# A nanobody against a Chlorogloeopsis HMA2 domain

The site considered here, on an HMA2 domain-containing protein from Chlorogloeopsis, mixes two kinds of chemistry. Its helices and loops present leucines, methionines and prolines alongside glutamines, serines and a few charged groups. A binder has to cover the nonpolar surface without stripping water from polar atoms that then find no partner.

Target sequence: MNSKKRSDVNKSNTLKQHQRSTQTTPTPANNASPREKISYSIVHATPGRIRFRIPRLTRDSEYADKLKLMLESTPNITNVRVNPRSASIVINYQADTVSDEQMRSHLIQLIQTAPCMPLS

Starting nanobody (VHH, 126 residues): QVQLQESGGGLVQAGGSLRLSCAASGSTFGIITMGWYRQAPGKEREFVAGIYLDSVTLYADSVKGRFTISRDNAKNTVYLQMNSLKPEDTAVYYCAVVLPIRSYDSDTGPRKYKYWGQGTQVTVSS

Here is the predicted structure of the unmutated complex.
């Protein structure tokens, strides 16, 4: 009897959201879906300024550096400030050619793609 | 160092289409963003479209829905498909790329550079 103990008795999906920030990253044969979704929230937003809370900033300085570099490479961004202790990033930008709504949507996309950015 | 070569500009009637290309050569490993800017006579250079890490795109509000940016990573080439052109789209269009800089002190983070092409003229007649 070599039945290894595994708690996979519940084949039923769970409706709980406690795995929304974690994802096993096996590479499928046709597609790669390797990236964990990055948890974030918008703490404060006004025209030209937005503060995000991103818990990963407290535990992953490489992620923080990648995100900051990518944001600073974005048109119209004028300042990026990271505070790892509070898991906070504040972004100032000029809303001249890109509206606040489109810029906010774009910044959220960059938060999710920063882990893929090469630094070395 | 990176060299950028734009092509595809020209004269076109309003409502027409053009496709710009920009090939990057040289030390192109790790390009973060590729994008297009434009400068009309008497105006400052302005952002048109960008593509980040070959998937995330951003467009100036004035061109969204009419212009499409795409990237061929195997060729290190970015494209701008311009449809429904208007006279106000007349400008010199510049390609730009950003690369990370690895050289830094322990107290400084990565730095970035932005390289520019020499530009290609797009003229839209009414």
């Amino acid at each position: 009897m070599n039945s290894k103990k595994r708690s996979d008795v519940n084949k039923s999906n769970t409706l709980k959201q406690h795995q929304r920030s974690t994802q096993t990253t096996p590479t499928p044969a046709n597609n790669a879906s390797p990236r964990e979704k990055i948890s974030y929230s918008i703490v404060h937003a006004t025209p030209g300024r937005i503060r995000f809370r991103i818990p990963r900033l407290t535990r992953d300085s490489e992620y923080a550096d990648k995100l900051k570099l990518m944001l600073e490479s974005t048109p119209n961004i004028t300042n990026v400030r990271v505070n790892p202790r509070s898991a906070s990033i504040v972004i100032n930008y000029q809303a001249d050619t890109v509206s606040d709504e489109q810029m906010r949507s774009h910044l959220i996309q960059l938060i999710q793609t920063a882990p893929c950015m090469p630094l070395s | 160092q990176v060299q950028l070569q734009e092509s595809g500009g020209g004269l076109v009637q309003a409502g027409g289409s053009l496709r710009l290309s920009c090939a990057a050569s040289g030390s192109t490993f790790g390009i973060i963003t590729m994008g297009w800017y434009r400068q009309a006579p008497g105006k400052e250079r302005e952002f048109v479209a960008g593509i980040y890490l070959d998937s995330v795109t951003l467009y100036a509000d004035s061109v969204k829905g009419r212009f499409t940016i795409s990237r061929d990573n195997a060729k290190n080439t970015v494209y701008l498909q311009m449809n429904s052109l208007k006279p106000e789209d007349t400008a010199v269009y510049y390609c730009a790329v950003v690369l990370p800089i690895r050289s830094y002190d322990s107290d400084t983070g990565p730095r970035k550079y932005k390289y520019w092409g020499q530009g290609t003229q797009v003229t839209v007649s009414s």

All structures and binding outcomes here come from computation, and none from experiment. Residues are numbered sequentially along each chain, without an antibody numbering scheme. Each variant is made from the best design so far, called the current lead.

## The CDR2 face and the surrounding loops

For binding to the target, p.Val56Asp is predicted to be strongly detrimental. In the starting design, Val56 of CDR2 rests against target Gln109 and Thr113, one helical turn apart. The variant yields no reliable binding arrangement, so its contacts are unknown. A likely difficulty is the cost of partly burying a carboxylate where a small hydrocarbon side chain fits. Valine stays.

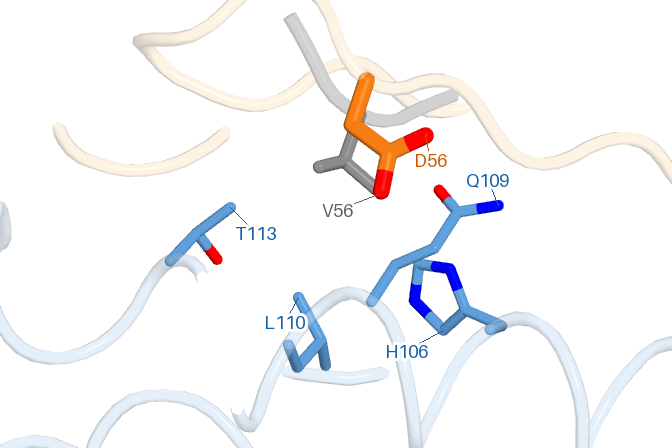
The p.Val56Asp replacement laid onto the starting pose near target His106, Gln109, Leu110 and Thr113, with the old side chain gray, the new one orange and target residues blue. Only one of the repeated predictions is pictured each time, with dashes for its possible hydrogen bonds; the text goes by what most predictions agree on, which may be fewer bonds.

Judged against the current lead, p.Gly30Ala with p.Leu58Thr confers greatly diminished predicted binding. Binder Gly30 in CDR1 has no lasting contact, whereas Leu58 in CDR2 lies against target Val98, Gln102 and His106. This variant also cannot be placed reliably and is dropped. The shorter, more polar threonine may fail to cover that patch, although an effect of losing the flexible glycine cannot be excluded.

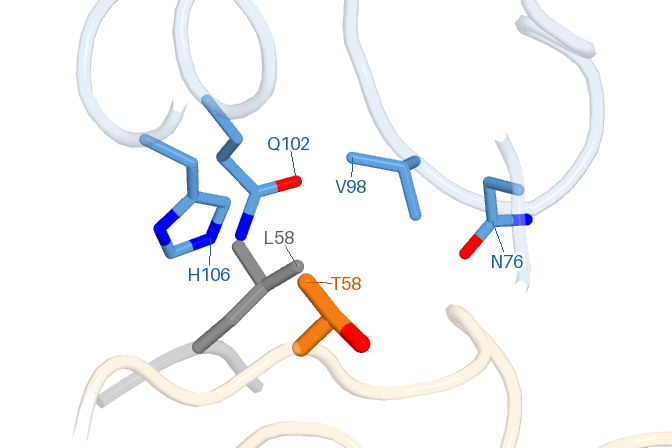
The p.Leu58Thr replacement beside target Asn76, Val98, Gln102 and His106.

In comparison to the current lead, the binder carrying p.Arg102Leu shows essentially no change in predicted affinity. Neither side chain at this CDR3 position engages the target consistently, which probably explains why the charge is dispensable. The pose shifts without benefit, and the replacement is not kept.

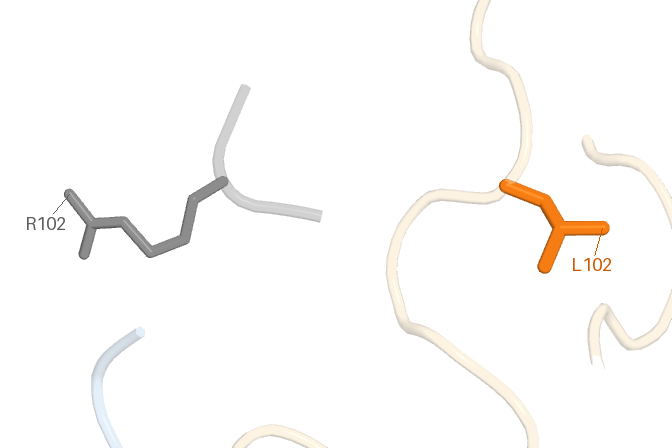
The p.Arg102Leu replacement, with the old binder laid onto the new pose and no target residue near enough to draw.

When p.Phe29Trp is introduced, modelled binding is left essentially unchanged. Phe29 in CDR1 only grazes target Ser120, and the larger indole settles against it. Meanwhile, binder Asp61 loses its packing with target Val98. The two changes may offset each other, or both may be minor. Phenylalanine remains.

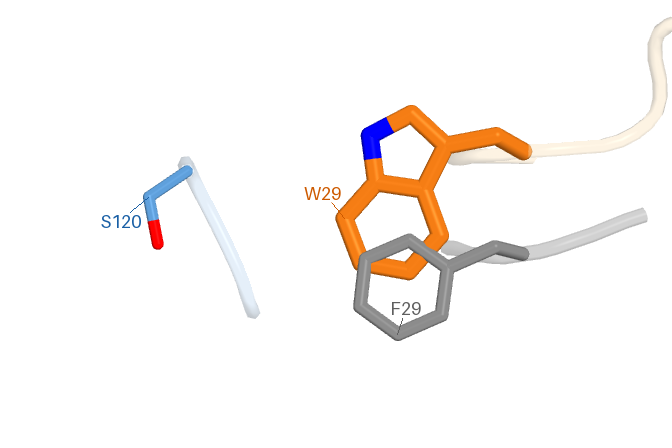
The p.Phe29Trp replacement next to target Ser120.

For predicted binding, p.Leu53Asn is neutral. Leu53 in CDR2 meets target Met70, Thr113 and Met117, while asparagine merely brushes target Pro118. Binder Asp61 gains a hydrogen bond to target Ser99, which might compensate, but the contacts do not fully explain why losing this packing costs so little. The lead keeps leucine.

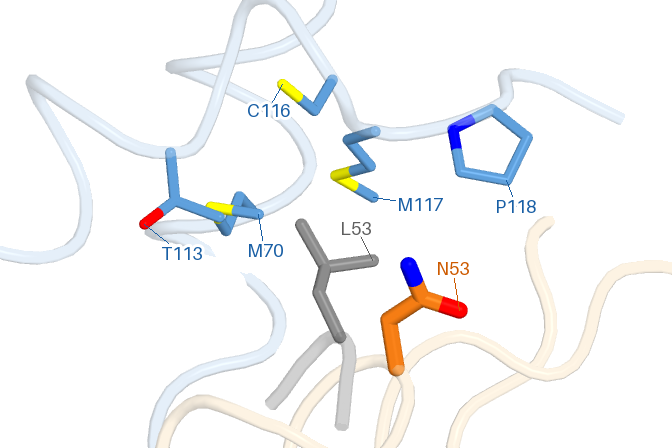
The p.Leu53Asn replacement with target Met70, Thr113, Cys116, Met117 and Pro118.

Judged against the current lead, p.Gly30Lys with p.Val56Ala confers diminished computed binding. Binder Lys30 gains only a glancing contact with target Pro118. Binder Ala56 skims target His106, Gln109 and Leu110, in place of valine's firmer seat on Gln109 and Thr113. An underfilled position 56 is a plausible cause, though neither replacement is tested alone. Both are discarded.

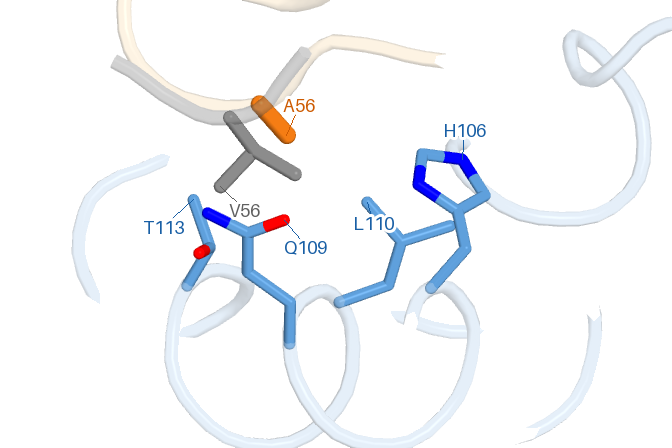
The p.Val56Ala replacement facing target His106, Gln109, Leu110 and Thr113.

## The surface around target Leu69

Compared with the current lead, the binder carrying p.Ile32Val shows no appreciable change in expected affinity. Ile32 in CDR1 touches target Leu69 and Met117, and valine, one carbon smaller, retains only Met117. Reaching Leu69 from here thus appears to matter little. Isoleucine stays.

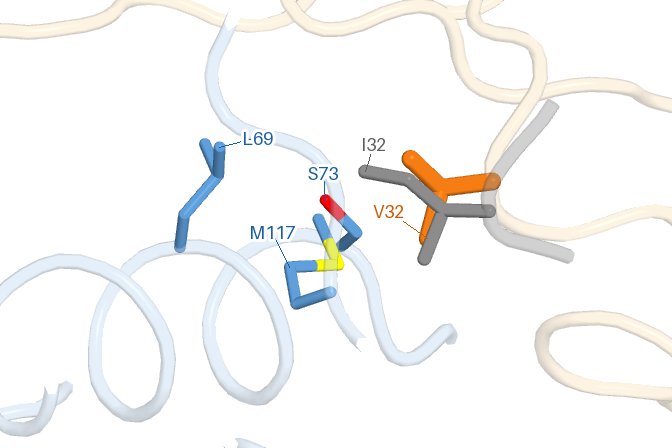
The p.Ile32Val replacement near target Leu69, Ser73 and Met117.

When p.Ile32Trp is introduced into the current lead, predicted binding is about the same. The indole covers target Leu69, Met70 and Met117, and the pose shifts. Binder Thr33 gains a hydrogen bond to the backbone of target Ser73, while binder Tyr52 and Leu53 reach target Met70 and Pro118, respectively. These extra contacts bring no evident return, and the variant is set aside. Position 32 seems to accept hydrophobic side chains of quite different sizes.

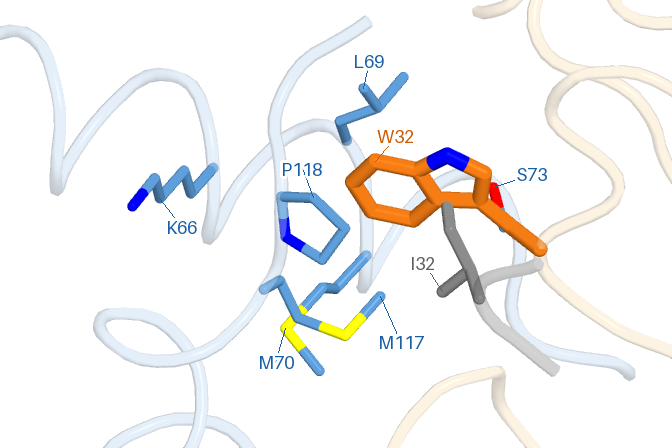
The p.Ile32Trp replacement among target Lys66, Leu69, Met70, Ser73, Met117 and Pro118.

For binding to the target, p.Tyr59Thr with p.Pro100Arg is computed to be neutral. Binder Tyr59 in CDR2 uses its backbone to hydrogen-bond with target Gln102, whereas threonine makes only faint contact with target Val98 and Gln102. In CDR3, arginine preserves proline's contact with target Leu69 and adds packing and a hydrogen bond at target Leu119, the latter to its backbone. A loss in one loop may balance a gain in the other. The starting design remains the lead.

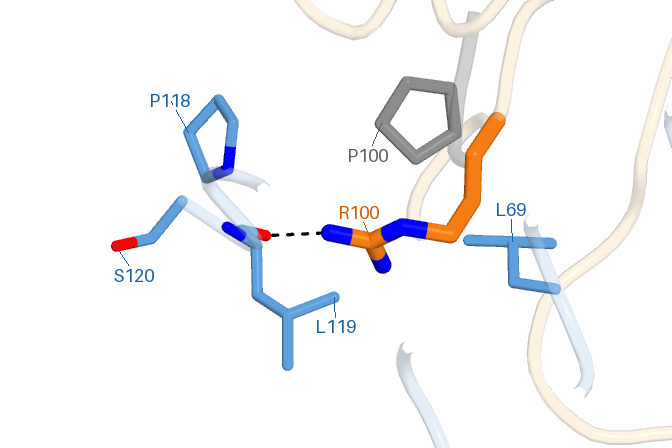
The p.Pro100Arg replacement beside target Leu69, Pro118, Leu119 and Ser120.

## From the CDR2 centre to the CDR3 edge

Judged against the current lead, p.Tyr52Phe with p.Asp54Glu confers improved predicted binding. Binder Phe52 keeps tyrosine's contacts with target Pro75, His106 and Leu110 and adds target Thr74. Neither acid at binder position 54 holds a steady contact. Removing the hydroxyl may let the ring sit more comfortably on a largely nonpolar patch, but the two effects cannot be separated. Both replacements are carried forward.

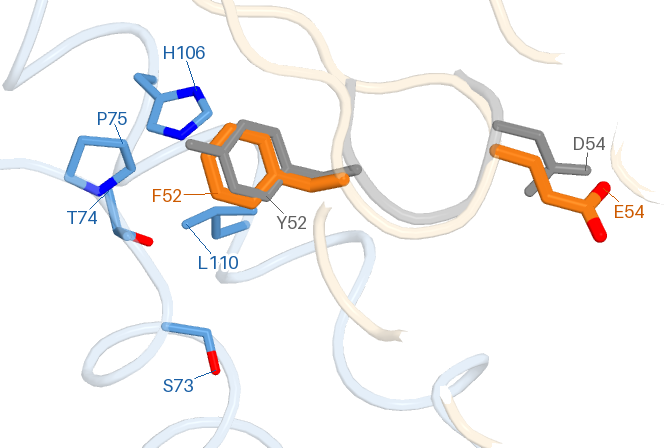
The p.Tyr52Phe and p.Asp54Glu replacements with target Ser73, Thr74, Pro75, His106 and Leu110.

In comparison to this lead, the binder carrying p.Pro110Tyr shows a gain in predicted affinity. Pro110 in CDR3 scarcely reaches target Asp65 and Leu69. Tyrosine lies against target Leu69 and Leu119 and hydrogen-bonds to the backbone of Ser120, the target's last residue. Its broad ring and polar tip appear to suit a spot where leucines adjoin an available backbone group. Tyr110 joins the lead.

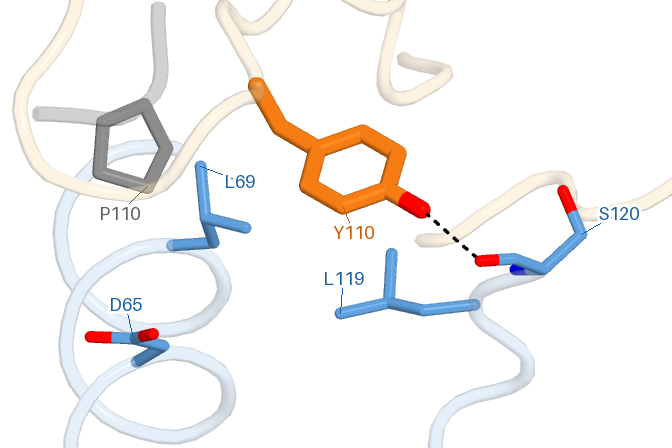
The p.Pro110Tyr replacement near target Asp65, Leu69, Leu119 and Ser120.

When p.Tyr59Asp and p.Pro100Asp are introduced together, modelled binding is weakened. Binder Asp59 keeps the backbone hydrogen bond to target Gln102. Binder Pro100 rests on target Leu119 in the current lead, but aspartate contacts target Leu69 instead. Binder Tyr110 loses its hold on target Leu119 and Ser120, and binder Lys112 leaves target Ser73, although binder Asp61 gains a hydrogen bond to target Ser99. This pattern suggests a disturbed CDR3, without proving which replacement is responsible. Neither is kept.

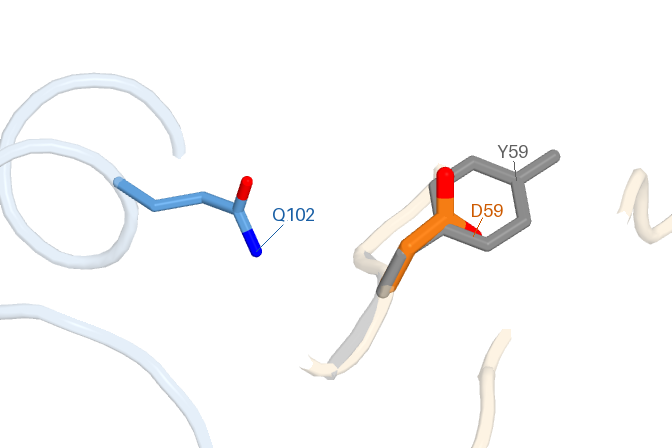
The p.Tyr59Asp replacement beside target Gln102, with the old binder laid onto the new pose.

For predicted binding, p.Asp107Ser with p.Tyr110Lys is detrimental. Binder Asp107 lightly touches target Lys68, and binder Tyr110 engages target Leu69, Leu119 and Ser120. Neither new residue finds a stable partner, and binder Pro100 also loses target Leu119. Removal of the ring probably matters most, though loss of the acid may contribute. The lead is unchanged.

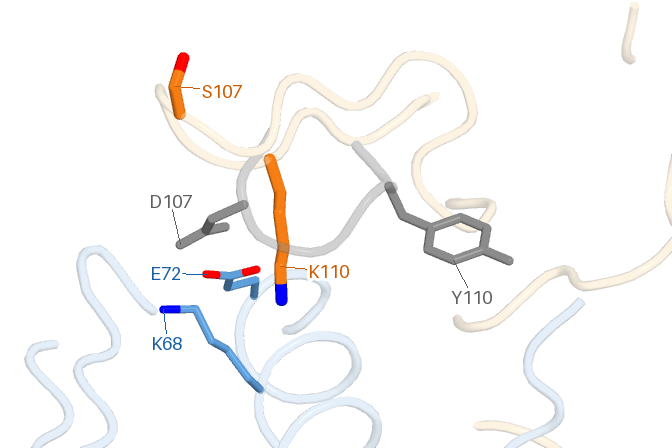
The p.Tyr110Lys and p.Asp107Ser replacements near target Lys68 and Glu72, with the old binder laid onto the new pose.

Judged against the current lead, p.Tyr110Thr confers diminished computed binding. Threonine still meets target Leu69 but misses Leu119 and Ser120, and binder Pro100 again parts from target Leu119. This single replacement isolates the value of tyrosine, which is retained. A hydroxyl on a short side chain apparently lacks the reach to link the target's helix and tail.

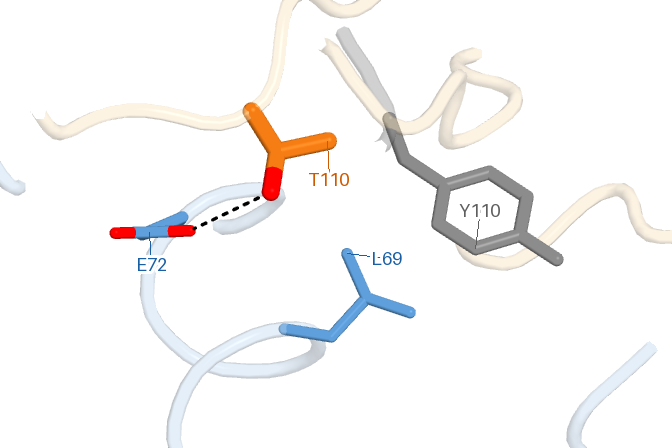
The p.Tyr110Thr replacement near target Leu69 and Glu72, with the old binder laid onto the new pose.

## Along the two target helices

In comparison to the current lead, the binder carrying p.Thr33Ile and p.Lys112Pro shows a gain in expected affinity. Binder position 33 in CDR1 contacts target Ser73 both before and after, and position 112 in CDR3 likewise stays against target Glu72 and Ser73. Binder Phe52 even loses target Pro75, so the contacts do not explain the gain. Isoleucine may be easier to bury, or proline may stiffen the loop in a useful shape. Both are carried forward.

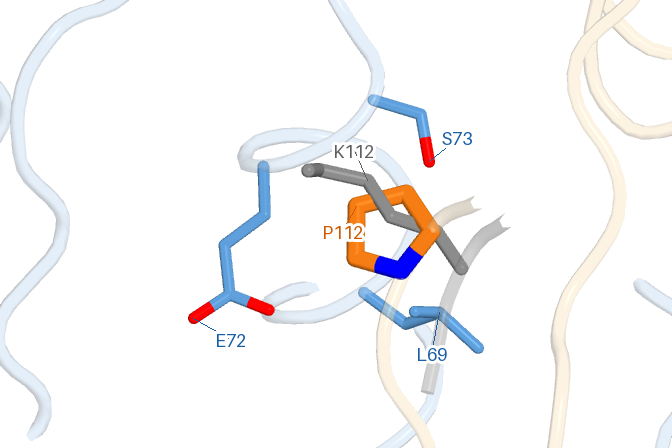
The p.Lys112Pro replacement facing target Leu69, Glu72 and Ser73.

When p.Phe52Leu is introduced, predicted binding is left essentially unchanged. Leucine keeps target Leu110 and exchanges target Thr74 and His106 for Met70. Binder Ile32 and Leu53 in turn lose target Met70, and binder Val56 loses target Leu110. The packing seems able to rearrange around a nonpolar side chain that has no ring. Phenylalanine stays in the lead.

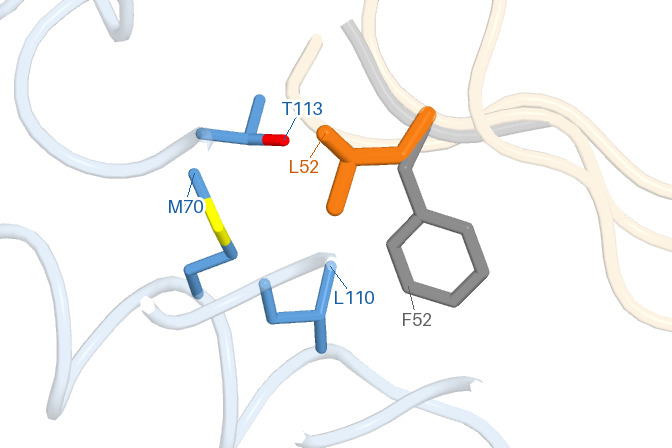
The p.Phe52Leu replacement with target Met70, Leu110 and Thr113, the old binder being laid onto the new pose.

For binding to the target, p.Tyr59His is predicted to be neutral. Both residues hydrogen-bond to target Gln102 through the binder backbone, which likely explains why this exchange of rings matters little. Tyrosine is retained.

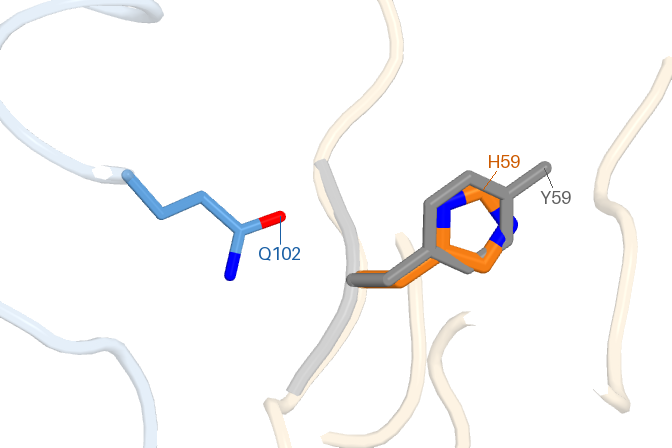
The p.Tyr59His replacement next to target Gln102.

## The interface as a whole

The best design carries p.Thr33Ile, p.Tyr52Phe, p.Asp54Glu, p.Pro110Tyr and p.Lys112Pro. Its predicted binding is far better than that of the starting nanobody, and its interface is modelled with confidence.

Final sequence: QVQLQESGGGLVQAGGSLRLSCAASGSTFGIIIMGWYRQAPGKEREFVAGIFLESVTLYADSVKGRFTISRDNAKNTVYLQMNSLKPEDTAVYYCAVVLPIRSYDSDTGYRPYKYWGQGTQVTVSS

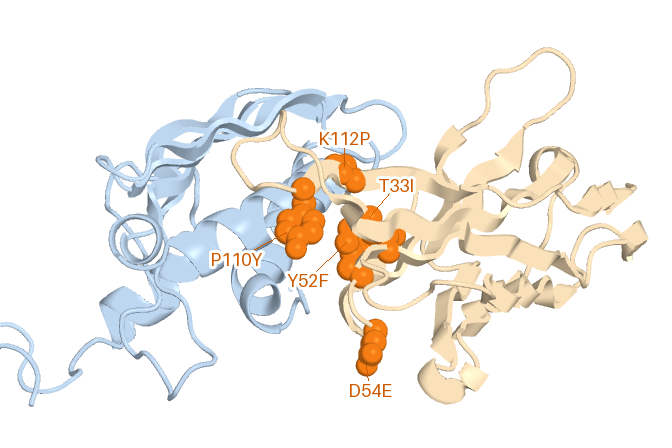
The whole final complex, with the target pale blue, the binder pale orange and side chains that differ from the start as orange spheres.

The predictions favor a nonpolar CDR2 face against the target helix that bears Gln102, His106, Gln109, Leu110 and Thr113. Binder position 52 is served about equally by phenylalanine and leucine. Binder Val56 and Leu58 are worth preserving: aspartate at 56 is strongly disfavored, while alanine there and threonine at 58 are suspect on the evidence of paired replacements. Beside this face, binder Asp61, Lys64 and the backbone at position 59 supply hydrogen bonds to target Gln102, with Asp61 also engaging the backbone of target Thr97 and Ser99.

In CDR3, the clearest predicted preference is for tyrosine at 110, spanning target Leu69 and the tail at Leu119 and Ser120. Proline and threonine fare worse there, as does lysine when paired with serine at 107. Binder Asp107 forms a salt bridge with target Lys68 in the final model. Binder Ile33 and Pro112 are favored as a pair around target Ser73, whereas paired aspartates at binder positions 59 and 100 are best avoided. Binder positions 29, 32, 53 and 102 tolerate the replacements tried, and extra bulk at 29 or 32 adds contacts without improving predicted binding.